# Nanobody mutations against a DUF3303 domain-containing protein

Target, a DUF3303 domain-containing protein from Methanosarcinaceae: MLFLDISTWDPAERDKVMEHFKKLEVPDGIDIINQWIDLSGNRYFVLYEAESAEAYGAFNLPWTDICIIDSVPVMEAAEFMQLLPKYK

Starting nanobody (VHH): QVQLVESGGGLVQTGDSLRLSCAASGRTDNNRVLGWFRQAPGKERELVAAIIVFFGNTYYADFAKGRFTISRDNAKNMLYLRMSSLKPEDTAVYYCAAGNRVRNVYKRESYAYWGQGTQVTVSS

Predicted complex (target, then binder):
Amino acid sequence: MLFLDISTWDPAERDKVMEHFKKLEVPDGIDIINQWIDLSGNRYFVLYEAESAEAYGAFNLPWTDICIIDSVPVMEAAEFMQLLPKYK
Amino acid sequence: QVQLVESGGGLVQTGDSLRLSCAASGRTDNNRVLGWFRQAPGKERELVAAIIVFFGNTYYADFAKGRFTISRDNAKNMLYLRMSSLKPEDTAVYYCAAGNRVRNVYKRESYAYWGQGTQVTVSS
């Protein structure tokens, strides 16, 4: 399942968040496709696949004490256009 | 699309230090993770150390912690492994590896490109 996560932290926590990035662990069942840092500050964007709820949890839970994670399930737009008619 | 060439292997004595080098060429701007693996005779290829390119995070196998250091020179497209306090059990072929995705850095399947390897032999 494909996710776009938007992680936001308090400016006061920035150095702690950067230490977390230096120690990032990528568990089995996670495939990071792309990642970006917000140039306005204090946000990180990651596009990734998670194979299971356990992989999703292993990837995100270590951050939940320092970041607010807006985790959005996504689909490529072309694929979505094939899905939508099934539910009309 | 990425070519990796290791150098710096050889025969050394127990307790010696050695630095391995890996020259990367081709489409190296797409590399996201770089690693050193080793394979002893009769064993599976195992991670020694890895680095995530954009964040500079480093990861080590338990046997390498405190003895080995991975580093890179972005300007020269070079990856290094400094090995100290070498032991006979460190004898192996050492491989440079690169991947275009960030996955579990400890798994060989996370790396798409591999060098031909350099032999390190540690005599007692």

The site runs from the target's helical Phe21 to Lys23, through the loop from Leu24 to Asp28, into the strand from Ile30 to Gln35, with Tyr44 and Glu49 nearby. The binder's CDR2 meets the helix and early loop, while CDR3 meets Asp28 and the strand. Numbering is sequential along each chain and follows no antibody scheme.

All structures and effects come from computational prediction, not measurement. Every mutation is in the binder, and each variant is compared with the baseline, the best design up to that point.

## Asparagine 104 to glycine

This substitution sharply reduces predicted affinity. In the baseline, Asn104 of CDR3 hydrogen-bonds to the target's Asp28. Glycine removes the donor and loosens the backbone, either of which may explain why no reliable complex emerges.

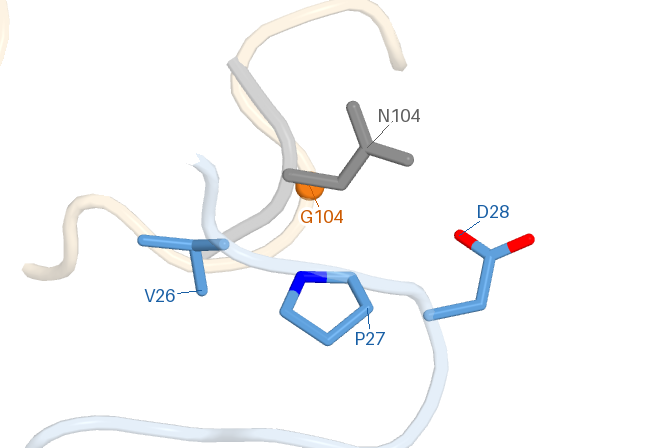
Asparagine 104 to glycine, overlaid on the baseline pose near target Val26, Pro27 and Asp28, with the old side chain gray, the new orange and the target blue. In every panel, a dashed line is a polar contact in that particular model; the description keeps to bonds found in a majority of the models.

## Asparagine 57 to isoleucine

Predicted binding falls steeply. Asn57 in CDR2 hydrogen-bonds to the backbone of target Phe21 and Lys22 and rests against Lys22. Isoleucine's side chain cannot form such bonds, a likely reason that the pose becomes uncertain.

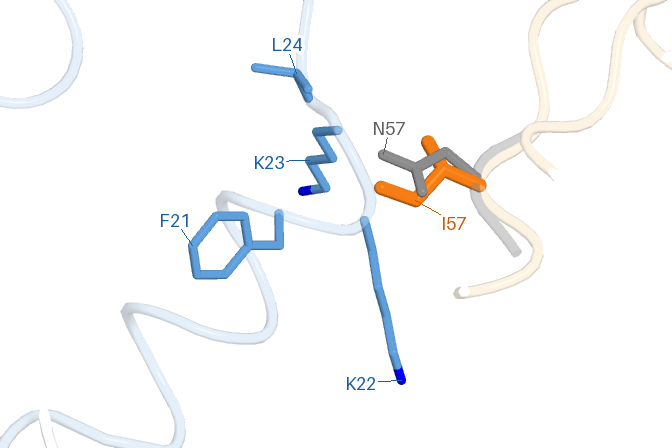
Asparagine 57 to isoleucine, overlaid on the baseline pose beside target Phe21 to Leu24.

## Phenylalanine 55 to glycine, asparagine 57 to aspartate, tyrosine 59 to histidine

Together these CDR2 mutations are likely to be highly detrimental to binding. Glycine removes the ring lying against target Phe21, aspartate lacks asparagine's donor group, and histidine shortens the residue bonded to the backbone of target Leu24. No dependable pose remains, and the individual effects cannot be separated.

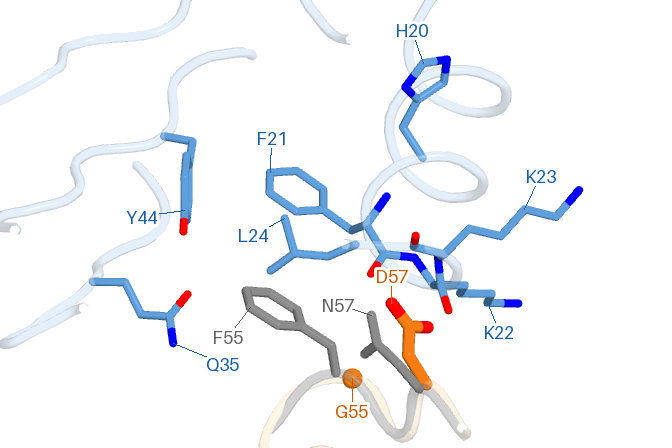
Phenylalanine 55 to glycine and asparagine 57 to aspartate, overlaid on the baseline pose near target Phe21, Lys22 and Tyr44.

## Arginine 32 to serine, tyrosine 59 to histidine

Binding is expected to be essentially unaltered. Serine gives up a marginal contact between CDR1 and target Asn34. His59 keeps the hydrogen bond to the target's Leu24 backbone while its packing shifts from Leu24 to Glu25, and binder Asn57 also bonds to that backbone. Either polar aromatic seems workable at 59, but the baseline is unchanged.

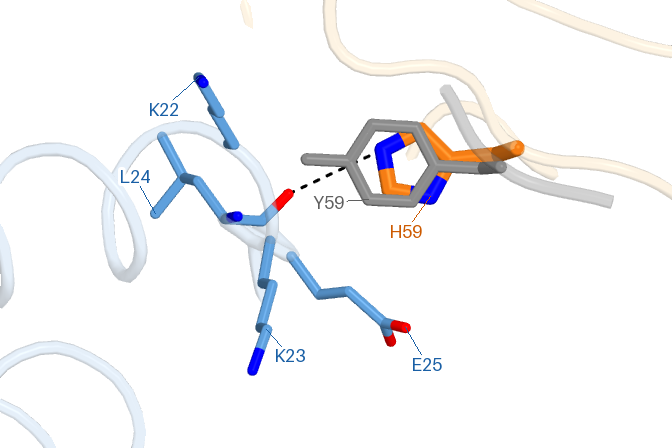
Tyrosine 59 to histidine beside target Leu24 and Glu25.

## Valine 102 to isoleucine

The binding outlook is positive, and this variant becomes the baseline. Both residues pack against target Ile32 and pair with it through a main-chain hydrogen bond. Elsewhere, binder Phe55 gains packing with target Tyr44. The extra carbon may fill this hydrophobic patch better while preserving the branched shape suited to strand pairing.

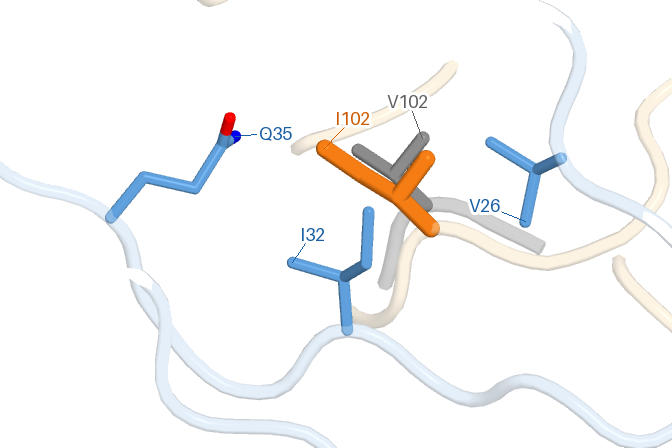
Valine 102 to isoleucine among target Val26, Ile32 and Gln35.

## Arginine 32 to lysine

This substitution is neutral with respect to predicted affinity and is not kept. Arginine grazes target Asn34, and lysine grazes Ile33 and Asn34. As with serine, the result suggests a peripheral position.

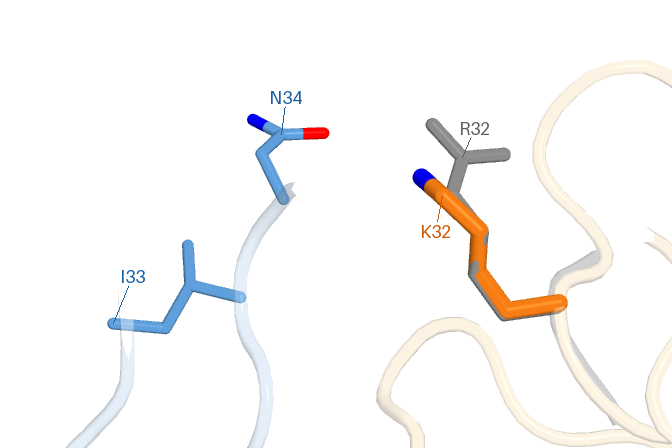
Arginine 32 to lysine near target Ile33 and Asn34.

## Isoleucine 102 to aspartate

Computed binding drops drastically, leaving no trustworthy pose. Aspartate retains the main-chain atoms that pair with target Ile32, but it replaces hydrophobic packing with a charge that is probably costly to bury.

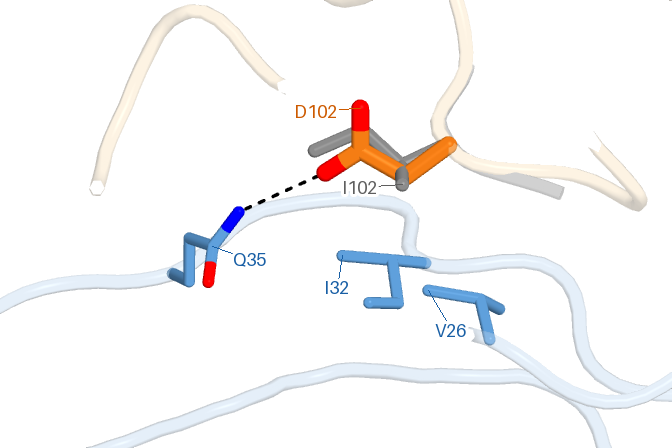
Isoleucine 102 to aspartate among target Val26, Ile32 and Gln35.

## Phenylalanine 54 to alanine, lysine 107 to arginine

This pair is likely beneficial for binding, and both mutations are carried forward. Phe54 in CDR2 packs against target Gln35 and Ile37, whereas alanine only brushes Gln35, and binder Phe55 loses target Tyr44. Arg107 in CDR3 preserves lysine's salt bridge to target Asp28. Guanidinium may suit that carboxylate better, but neither mutation is tested alone, and the contacts offer no clear explanation.

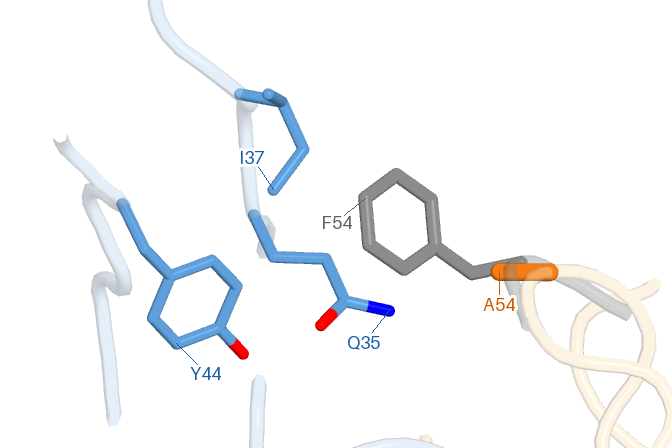
Phenylalanine 54 to alanine near target Gln35, Ile37 and Tyr44.

## Arginine 103 to isoleucine

Binding is expected to be greatly diminished. Arg103 lies against target Asp31 and forms a salt bridge with it. Isoleucine cannot complement the charge, and the complex is no longer placed reliably. Binder Arg101, which also pairs with Asp31, apparently cannot compensate.

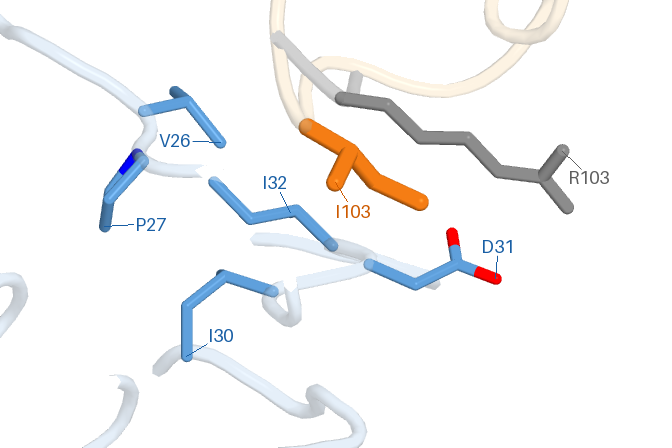
Arginine 103 to isoleucine, overlaid on the baseline pose near target Ile30, Asp31 and Ile32.

## Asparagine 31 to leucine, threonine 58 to glutamate, valine 105 to proline

The outlook for binding is favorable, and all three join the baseline. None of the original residues contacts the target consistently, and of their replacements only Pro105 approaches it, at Val26. Binder Phe55 trades target Gln35 for Ile37 and Tyr44. Proline might stiffen CDR3, although no single mutation can be credited.

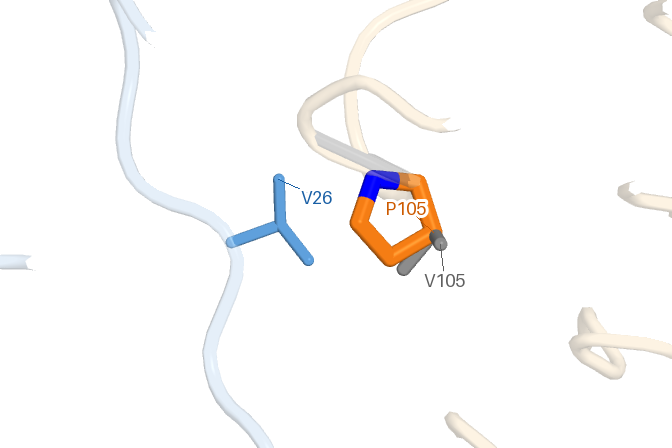
Valine 105 to proline near target Val26.

## Glycine 99 to alanine

This substitution enhances predicted affinity and is retained. Neither residue, at the base of CDR3, has a persistent target contact, and binder Phe55 loses its packing with target Ile37. The contacts do not explain the gain, though alanine may restrict the loop to a useful shape.

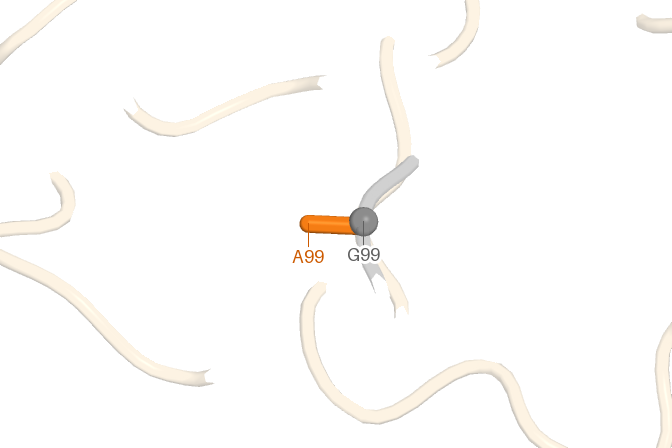
Glycine 99 to alanine, with no target residue close enough to draw.

## Arginine 107 to methionine

Predicted binding decreases, so arginine stays. The salt bridge to target Asp28 gives way to a glancing contact. Since lysine and arginine both form the bridge, positive charge seems to matter more here than a long side chain alone.

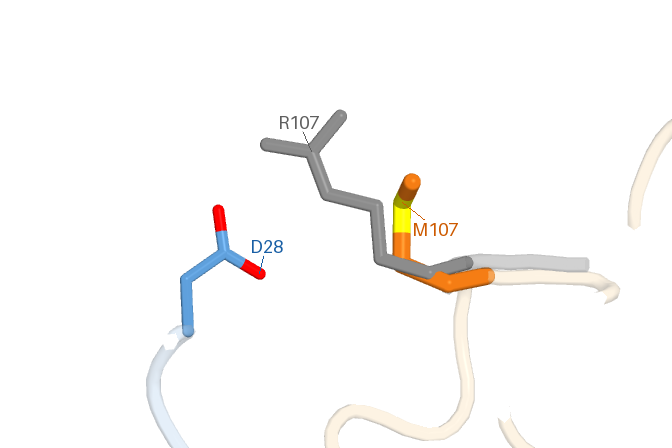
Arginine 107 to methionine beside target Asp28.

## Isoleucine 52 to threonine, isoleucine 102 to leucine, asparagine 104 to leucine

The combination is likely very damaging to binding and yields no credible pose. In the baseline, binder Ile52 skims target Val26, and Ile102 packs against both Val26 and Ile32. The mutations alter both residues and remove the hydrogen bond from Asn104 to target Asp28. That last loss could suffice, given the glycine result.

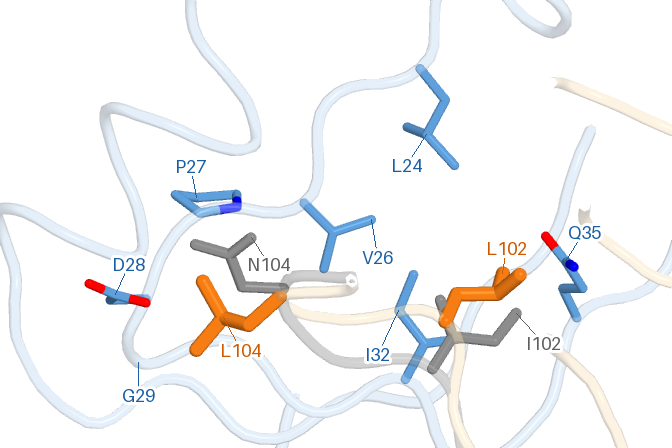
Isoleucine 102 to leucine and asparagine 104 to leucine, overlaid on the baseline pose near target Val26, Asp28 and Ile32.

## Arginine 32 to leucine, asparagine 57 to aspartate, isoleucine 102 to valine

Much weaker binding is expected, and the binder's placement becomes unreliable. Position 32 only grazes target Asn34, and valine at 102 supported the starting pose. Suspicion therefore falls on Asp57, which cannot donate hydrogen bonds to the backbone of target Phe21 and Lys22, although its effect is not isolated.

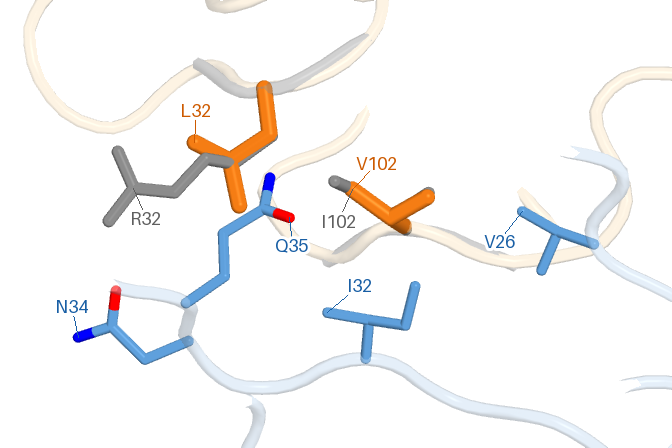
Isoleucine 102 to valine and arginine 32 to leucine, overlaid on the baseline pose near target Val26, Ile32 and Asn34.

## Isoleucine 102 to valine, proline 105 to arginine

The binding outlook is strongly negative, with no well-defined pose. Valine offers less bulk against target Val26 and Ile32, while arginine replaces a rigid residue near Val26 with a long, charged one. Because Val102 was tolerated earlier, Arg105 or the combination may be responsible.

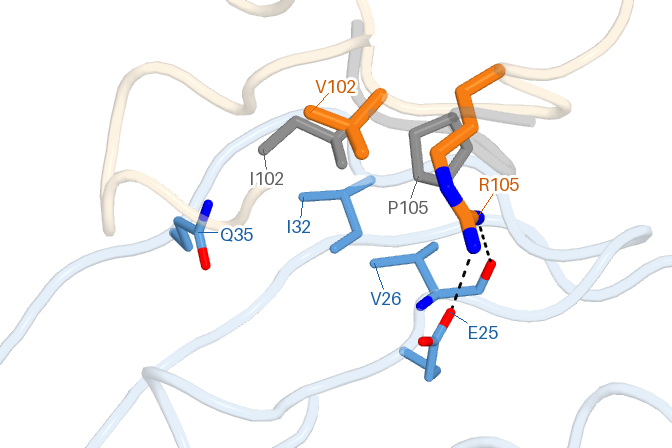
Isoleucine 102 to valine and proline 105 to arginine near target Glu25, Val26 and Ile32.

## Asparagine 104 to phenylalanine

This substitution greatly reduces predicted affinity and leaves the pose unresolved. The ring cannot replace asparagine's hydrogen bond to target Asp28. With both glycine and phenylalanine faring badly, the missing polar group is a likelier cause than size.

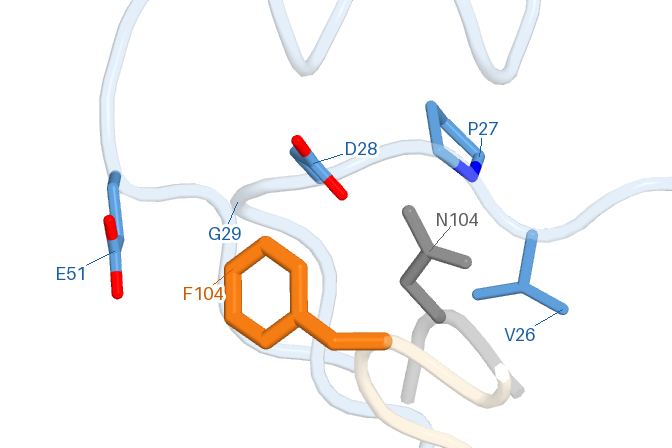
Asparagine 104 to phenylalanine, overlaid on the baseline pose near target Pro27, Asp28 and Glu51.

## Asparagine 57 to alanine, asparagine 104 to aspartate

Computed binding declines markedly. Ala57 rests against target Lys22 and Lys23 but loses the backbone hydrogen bonds, and Asp104 places a negative charge beside target Asp28. Both changes plausibly contribute, and added packing between binder Tyr59 and target Leu24 does not offset them.

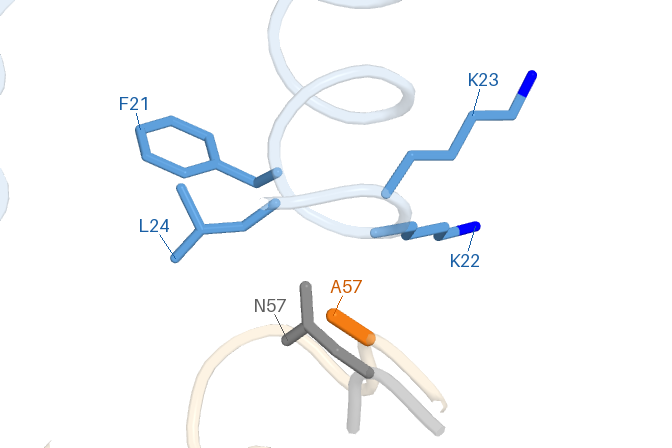
Asparagine 57 to alanine beside target Phe21 to Leu24.

## What the predictions favor

The best design carries Leu31, Ala54, Glu58, Ala99, Ile102, Pro105 and Arg107. Its predicted binding is far better than the starting nanobody's, with moderate confidence in the interface.

Final sequence: QVQLVESGGGLVQTGDSLRLSCAASGRTDNLRVLGWFRQAPGKERELVAAIIVAFGNEYYADFAKGRFTISRDNAKNMLYLRMSSLKPEDTAVYYCAAANRIRNPYRRESYAYWGQGTQVTVSS

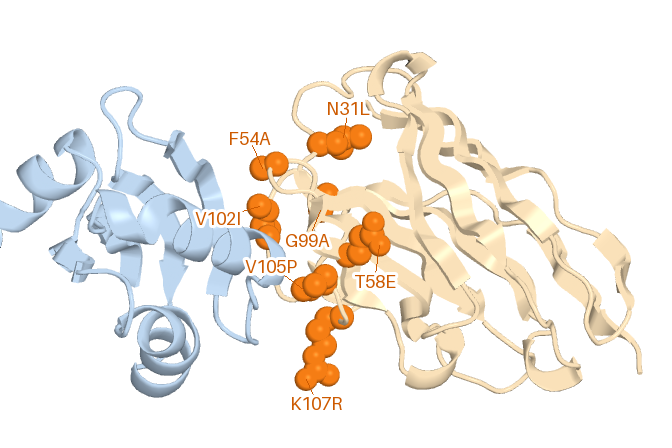
The whole final complex, with the target pale blue, the binder pale orange and side chains differing from the start as orange spheres.

In CDR3, the predictions favor arginines at 101 and 103 facing target Asp31, although 101 is never varied. Target Asp28 calls for a neutral hydrogen-bond donor at 104, here asparagine, and a positive charge at 107. At 102, isoleucine is preferred, packing against target Val26 and Ile32 while its main chain pairs with the strand.

In CDR2, they favor Asn57 bonded to the backbone of target Phe21 and Lys22, and tyrosine or possibly histidine at 59 bonded to that of Leu24. Phe55 packs against target Phe21 but is never tested alone. Binder position 32 appears permissive, and Ala99 suggests that residues away from the contact surface can also help.

The changes to avoid are charge at 102, an acid facing target Asp28, loss of the positive charge at 103 or 107, and removal of the donor amide at 57 or 104.